Designing a Minibinder for a Putative Alcohol Dehydrogenase

Target, a putative alcohol dehydrogenase: MRKRVKQWLMPQFLAGMAFNNASLGYVHAMAHQLGGFYNLPHGVCNAVLLPHVQVFNSKVAAARLRDCAAAMGVNVTGKNDAEGAEACINAIRELAKKVNIPAGLRDLNVKEEDFAVLATNALKDACGFTNPIQATHEEIVAIYRAAM

Starting binder: MIEAVREVLDALRGGGVPLELANMRLAYLIIEAVASDPDDDELFEVALEQYEAQNKYFAKPESERTPEEDAEFKRVLREIARRFLAILQRKAQ

Computed backbone of the complex, before any changes:
């Protein structure tokens, strides 16, 4: 119960571990909307969203994600930037499993019918302004859908 | 894990590793330790200290940070790493 609140802070450590706050922009912006709309723990929402947002960000930040994979202890020798970014995202997923983060938004009772309003509000959130690449409404919806 | 934490301490002394990557490596090792022993309050306090320190340091973009802030964060990371190492060494006895 109260010590379980400490365990639910682990997803926020994971989110911060992968990138500085500027690189996590849409993770925070999108998680704020889930937390507010469904009364869900912010850290859990961050952790569920993190790999999916980083897939989107890898379009412009693959080299940085490769560096993150190395920092997480992944052997990136011989991997190009795209392979390294994939390794980073897989390492994030494996850590999330280890600390018992739900597999997806469906497990948190998130509904696809709400994605449009969630995406509209996420795009208004100042946390997203520093995301490495700016997303359209359609792209934010696609990230939420991928996280189911 | 003890060896990996020593490597981070050496990197923080030597200055050859970007501060962001050293922080990420340390945070990953701490999270691994907490995940393996979730009821250990000492490990959790170390994790919380690292989390708070990185949030303070990364609250603004790199272009707005000063060398003094970089040096202070580096000092704080070394302190956290030394405390973490001491906990790990005691647990290994």
């Amino acid at each position: 119960m109260r010590k379980r609140v400490k365990q639910w802070l682990m997803p926020q450590f994971l989110a911060g571990m992968a990138f500085n706050n500027a690189s996590l922009g849409y993770v925070h912006a999108m998680a704020h909307q889930l937390g507010g709309f469904y009364n869900l723990p912010h850290g859990v929402c961050n952790a569920v969203l993190l790999p999916h947002v980083q897939v989107f960000n890898s379009k412009v930040a693959a080299a940085r994600l490769r560096d993150c994979a190395a920092a997480m202890g992944v052997n990136v020798t011989g991997k190009n930037d795209a392979e390294g970014a994939e390794a980073c995202i897989n390492a994030i997923r494996e850590l999330a499993k280890k600390v018992n983060i739900p597999a997806g938004l469906r497990d948190l009772n998130v509904k696809e019918e709400d994605f449009a309003v969630l995406a509209t509000n996420a795009l208004k959130d100042a946390c997203g302004f520093t995301n490495p690449i700016q997303a359209t409404h359609e792209e934010i919806v696609a990230i939420y859908r991928a996280a189911m | 894990m003890i060896e990996a934490v020593r490597e981070v301490l050496d990197a923080l002394r030597g200055g050859g590793v970007p501060l962001e990557l050293a922080n990420m490596r340390l945070a990953y090792l701490i999270i691994e330790a907490v995940a393996s022993d979730p009821d250990d309050d000492e490990l959790f306090e170390v994790a919380l200290e690292q989390y708070e320190a990185q949030n303070k340091y990364f609250a603004k973009p790199e272009s707005e940070r000063t060398p003094e802030e970089d040096a202070e964060f580096k000092r704080v990371l070394r302190e956290i790493a030394r405390r973490f190492l001491a906990i790990l060494q005691r647990k290994a006895q």

The structures and outcomes described here came from a model's predictions, not from laboratory measurements.

Round 1. The starting binder served as the reference. The change F44->Y added a hydroxyl to a ring on binder helix 3 that lay against target K6 and L9. Predicted affinity was essentially unchanged, and the reference stayed. Tyrosine kept only the K6 contact, so its hydroxyl appeared tolerated but unproductive.

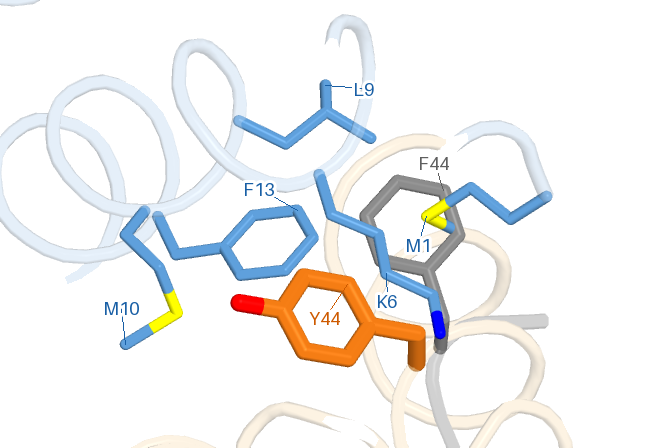
F44->Y near target K6, L9 and M10, with the old side chain gray, the new one orange and target residues blue. Here and below, any dashes link polar atoms that lie close in one sampled model; the discussion ignores those that don't recur across predictions.

Round 2. Y28->L + P38->L + Y51->W altered a tyrosine touching target M72 and L95, a loop proline without steady contacts, and a tyrosine that hydrogen-bonded to target Q12 and met F13. Predicted affinity decreased. The model could not place this binder reliably, leaving the cause unclear.

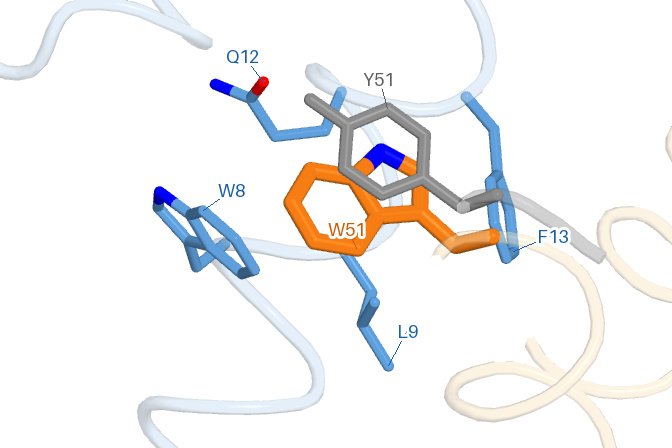
Y51->W beside target W8, L9, Q12 and F13.

Round 3. M24->L replaced a methionine on binder helix 2 that rested on target M17 and C68. Predicted affinity rose sharply, and this became the reference. Leucine contacted target C68, A71 and M72. Its branched, less flexible side chain probably fitted this hydrophobic patch more snugly.

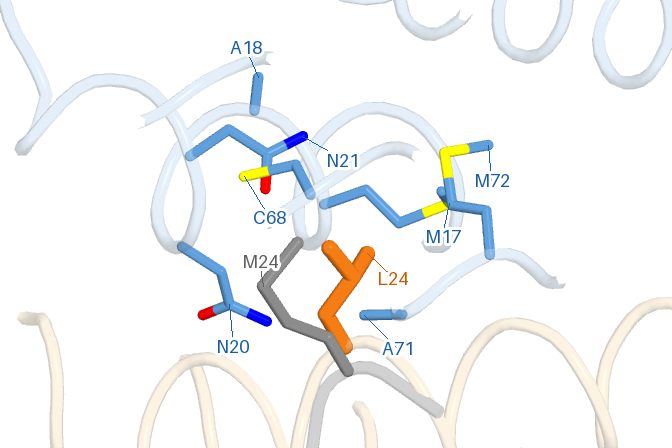
M24->L among target M17, C68, A71 and M72.

Round 4. L21->I + E32->Y + D41->I replaced a leucine lying against target D67, C68 and A71, and two acids paired with target K98 and K6, respectively. The variant came out far behind in the prediction, with no dependable pose. Losing two salt bridges may have contributed, though no change was isolated.

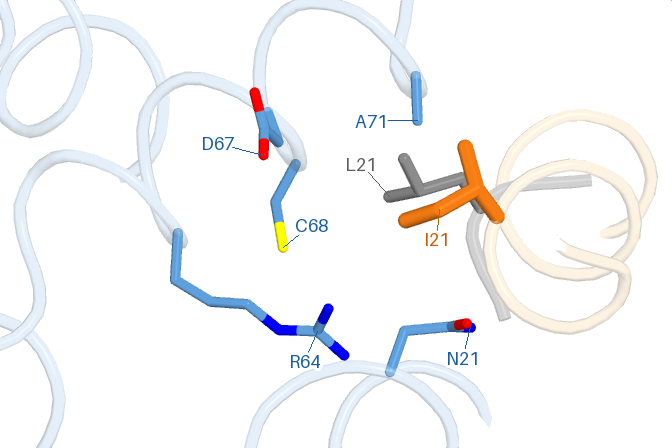
L21->I near target D67, C68 and A71.

Round 5. E20->R + E32->K + P38->D reversed the charges facing target R64 and K98 and replaced a proline whose backbone now hydrogen-bonded to target K6. The prediction stayed about level, and the reference was retained. In a shifted pose, K32 lost steady contact and D38 only grazed the target. R20 hydrogen-bonded to target N20 despite the like charge of R64 nearby, perhaps offsetting the lost salt bridges.

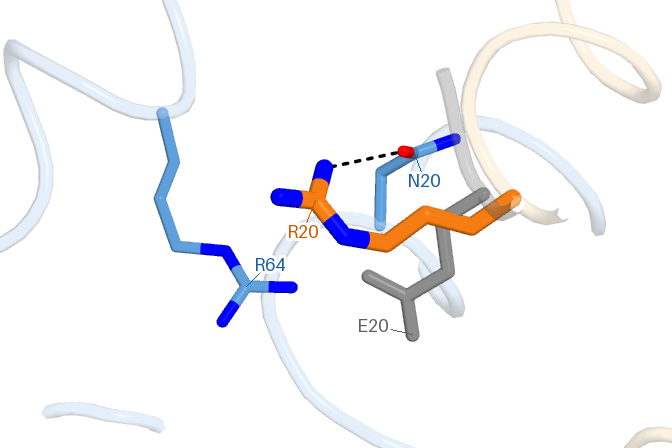
E20->R beside target N20 and R64.

Round 6. E20->D + D40->N + F44->Y shortened the acid paired with target R64, neutralized a loop residue grazing target K6, and altered the ring touching target M1, V5, K6 and L9. Predicted affinity increased, and all three changes entered the reference. D20 kept the salt bridge, N40 made no steady contact, and Y44 met target K6 and M10. Binder A27 and I30 gained contact with target F13, and binder I31 with target L14. Closer hydrophobic packing may explain the gain, but no single change could be credited.

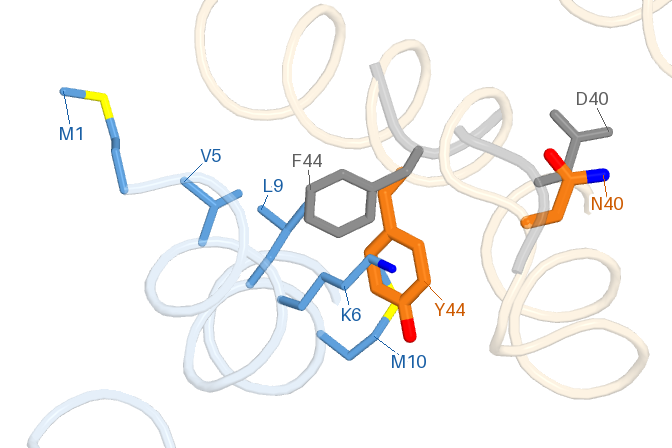
F44->Y and D40->N near target V5, K6, L9 and M10.

Round 7. A27->F enlarged a small residue facing target F13 and M17. The result was a poorer predicted binder. The ring added target G16, but binder I30 lost target F13 and binder I31 lost target L14, suggesting that the bulk disturbed its neighbors' packing.

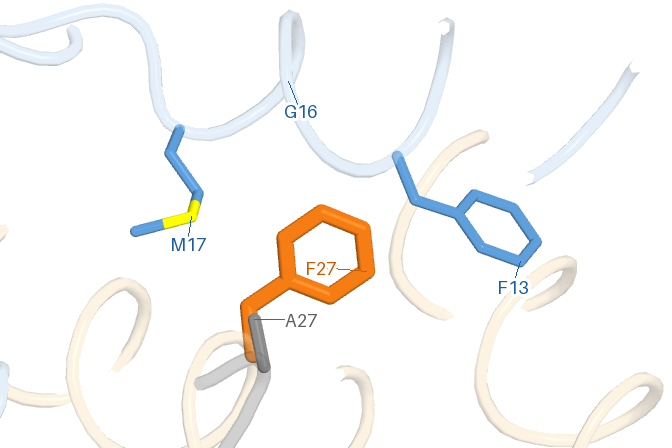
A27->F against target F13, G16 and M17.

Round 8. Y28->W put a larger ring where tyrosine lay against target M72 and L95. Predicted affinity fell. Tryptophan kept both contacts, reached target A91 and hydrogen-bonded to the M72 backbone. However, the pose shifted and binder A27 and I30 left target F13, so accommodating the ring probably cost packing elsewhere.

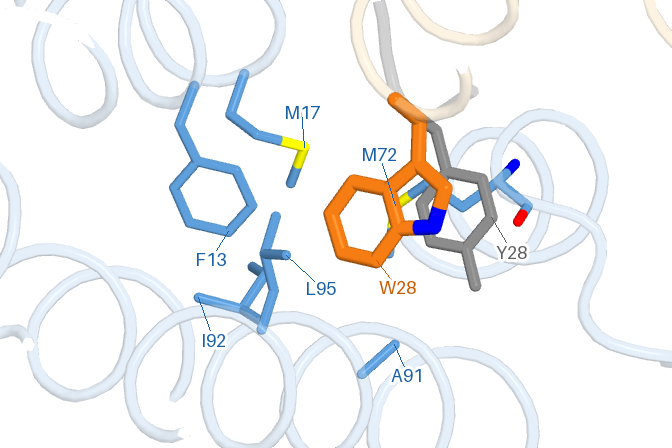
Y28->W near target M72, A91 and L95.

Round 9. Y28->K + Y44->F + Q50->F altered the residues touching target M72 and L95, K6 and M10, and F13, respectively. By the model, this variant was much less likely to bind. K28 hydrogen-bonded to the target's M72 backbone but lost L95, F44 kept only K6, and F50 met M17. Since the two rings at position 44 had been interchangeable in round 1, the other changes seemed likelier causes.

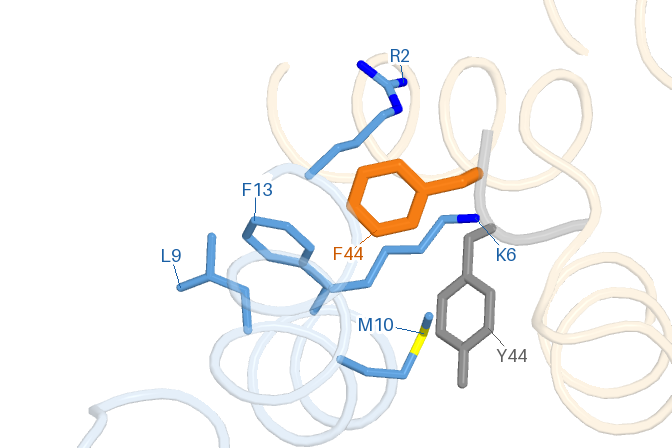
Y44->F near target K6, L9 and M10.

Round 10. V34->F enlarged a side chain resting on target M10. Predicted affinity held steady, and the change was not kept. Phenylalanine reached target K6 as well, while binder Y44 traded target M10 for L9. Packing seemed to be redistributed rather than improved.

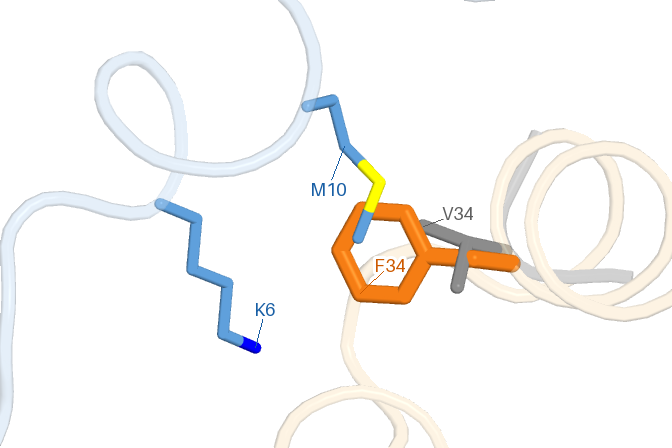
V34->F beside target K6 and M10.

Round 11. I31->E + V34->N + F58->I replaced an isoleucine nestled among target F13, L14, M17 and L95, the valine on target M10, and a ring on target N20. Predicted affinity fell steeply. The binder shifted, bringing E31 against target L9, L95 and V99, N34 against L9, and I58 against A15 and F19. Polar groups on this hydrophobic surface probably gave up water without compensation.

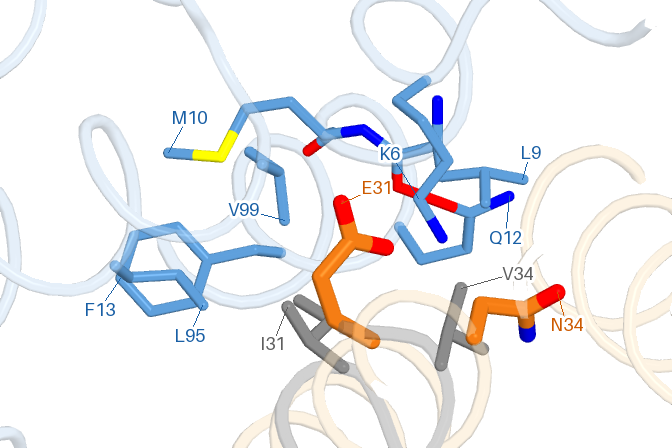
I31->E and V34->N near target L9, M10, F13, L95 and V99.

Round 12. E32->Y + Y44->H + A47->G changed the acid touching target L95 and paired with K98, the ring on target K6 and M10, and an alanine on target F13. The design was a far poorer predicted binder. Y32 and H44 kept their neighbors, but the salt bridge vanished, G47 made no steady contact, and the pose moved. Glycine may also have loosened helix 3.

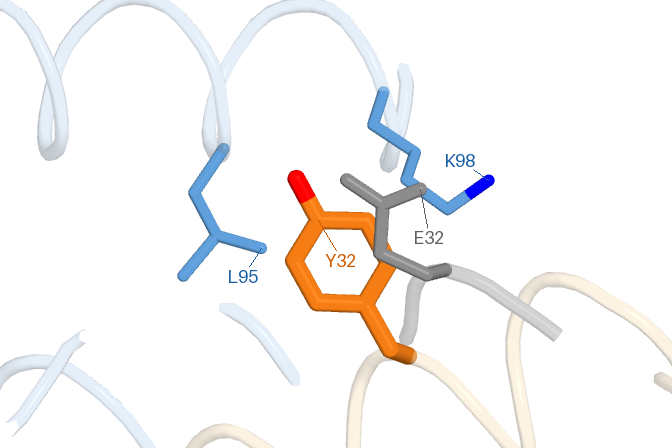
E32->Y beside target L95 and K98.

Round 13. L21->I + L24->M + F58->H altered both leucines around target C68 and A71, and the ring on target N20. Predicted affinity decreased greatly. In the displaced pose, I21 only brushed target R64 and D67, M24 lost M17 and M72 while gaining F19, and H58 met N21. Undoing round 3 probably accounted for part of the loss.

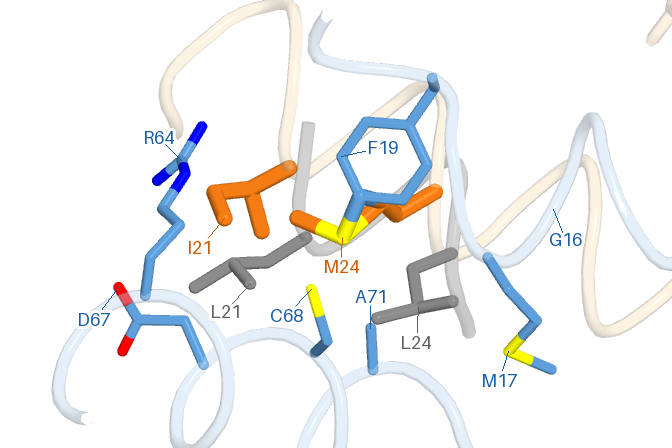
L24->M and L21->I near target M17, F19, D67, C68 and A71.

Round 14. Y28->N exchanged the ring spanning target M72 and L95 for a short amide. This came out well behind in the prediction. Asparagine touched only M72, and binder E32 also lost target L95. Together with round 8, this suggested a site needing a sizable hydrophobic surface, though one smaller than tryptophan's.

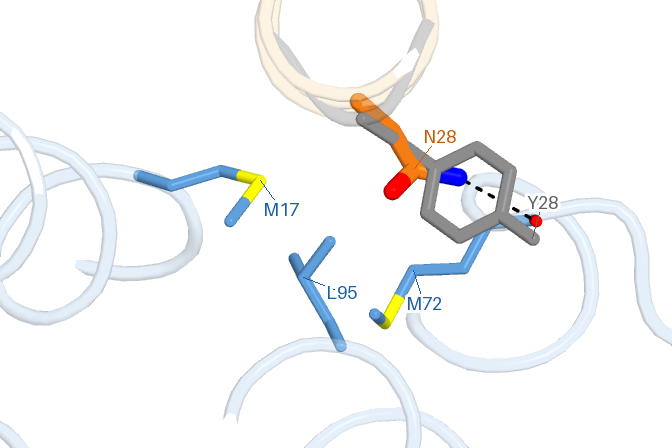
Y28->N near target M17, M72 and L95.

Round 15. R25->Q + L48->T + Y51->R replaced an arginine skimming target A71, M72 and G73, a leucine on target L9, and a tyrosine covering target W8, L9, Q12 and F13. Predicted affinity declined. Q25 settled against A71, but T48 lost steady contact and R51 kept only Q12 and F13. Reduced coverage of target L9 was a plausible cause.

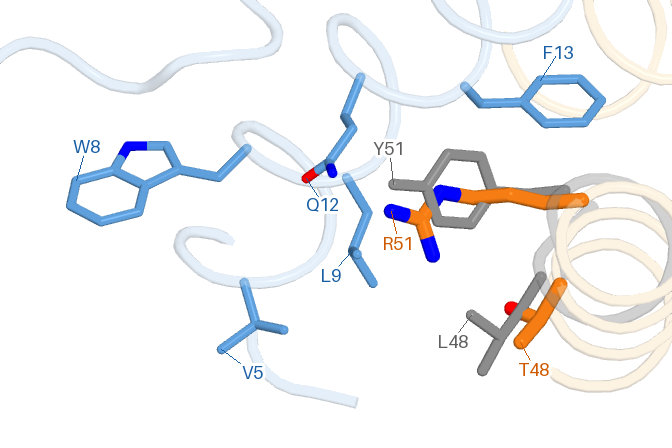
Y51->R and L48->T near target W8, L9, Q12 and F13.

Round 16. D20->E + L24->E + R25->L changed the partner of target R64, the leucine among target M17, C68, A71 and M72, and the peripheral arginine beside that patch. The model found binding far less likely and gave no trustworthy pose. A charge at hydrophobic position 24 was the most plausible, though unisolated, cause.

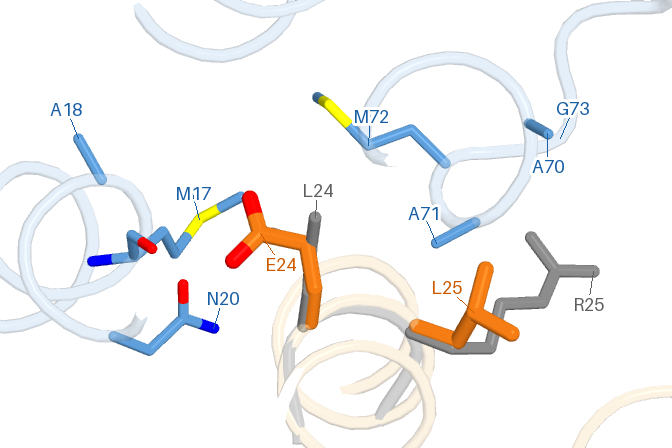
L24->E and R25->L, overlaid on the reference pose, near target M17, A71 and M72.

Round 17. R25->Y + I31->Y + Q54->I altered the same peripheral arginine, the isoleucine among target F13, L14, M17 and L95, and a glutamine on target F13. Predicted affinity fell heavily, and the binder's placement was uncertain. Tyrosine may have been too bulky at position 31, but no reliable contacts could confirm this.

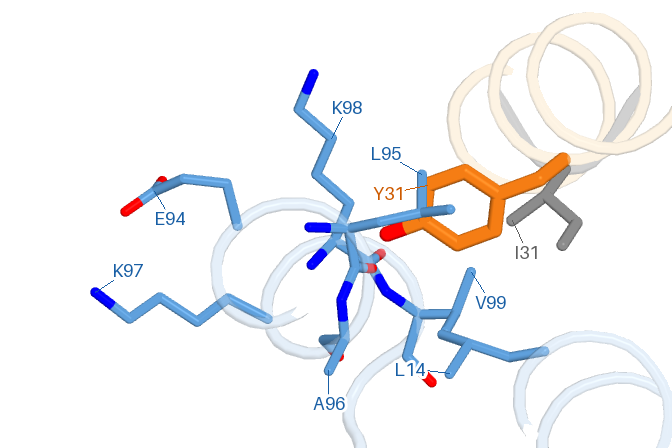
I31->Y, overlaid on the reference pose, near target L14, L95 and V99.

Round 18. Y51->R alone replaced the ring covering target W8, L9, Q12 and F13. The variant finished behind the reference in the prediction. Arginine hydrogen-bonded to Q12 and kept L9 and F13 but lost W8, while binder A27 and I30 left target F13. The flexible, charged chain probably covered this surface less well, as in round 15.

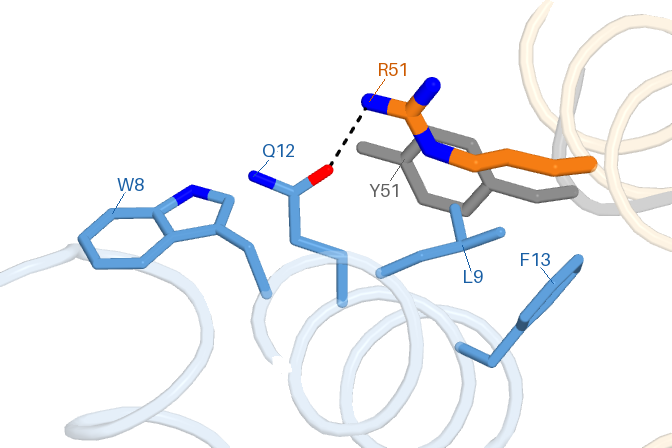
Y51->R beside target W8, L9, Q12 and F13.

The best design was the reference from round 6, carrying E20->D + M24->L + D40->N + F44->Y. It was a far better predicted binder than the start, with a confidently modelled interface.

Final binder: MIEAVREVLDALRGGGVPLDLANLRLAYLIIEAVASDPDNDELYEVALEQYEAQNKYFAKPESERTPEEDAEFKRVLREIARRFLAILQRKAQ

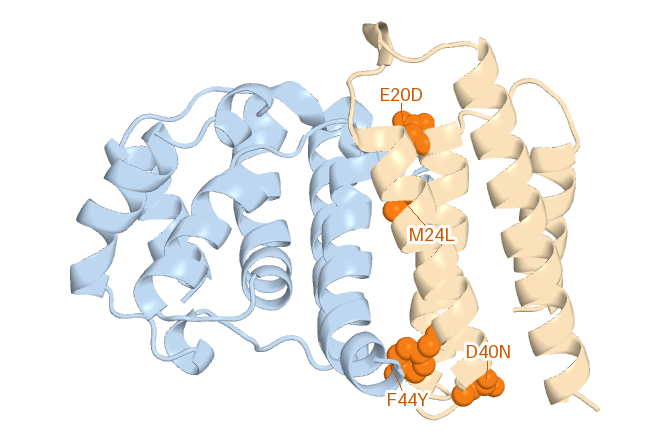
The final complex, with the target pale blue, the binder pale orange and side chains that differ from the start as orange spheres.

The predictions favored close hydrophobic packing along binder helices 2 and 3. The clearest preferences were leucine at 24 against target C68, A71 and M72, a small residue at 27 facing target F13 and M17, tyrosine at 28 across target M72 and L95, and tyrosine at 51 over target W8, L9, Q12 and F13. Binder L21, I31, A47, L48 and F58 also lined the interface, but were changed only in combinations. Position 44 accepted phenylalanine or tyrosine, and position 34 valine or phenylalanine.

Binder acids at 20, 32 and 41 paired with target R64, K98 and K6, although round 5 suggested that the first two bridges were replaceable. The predictions disfavored extra bulk at 27 or 28, a short polar residue at 28, arginine at 51, and combinations placing charge at 24 or 31. Above all, they favored keeping the binder seated around target F13, since new local contacts did not make up for losing that fit.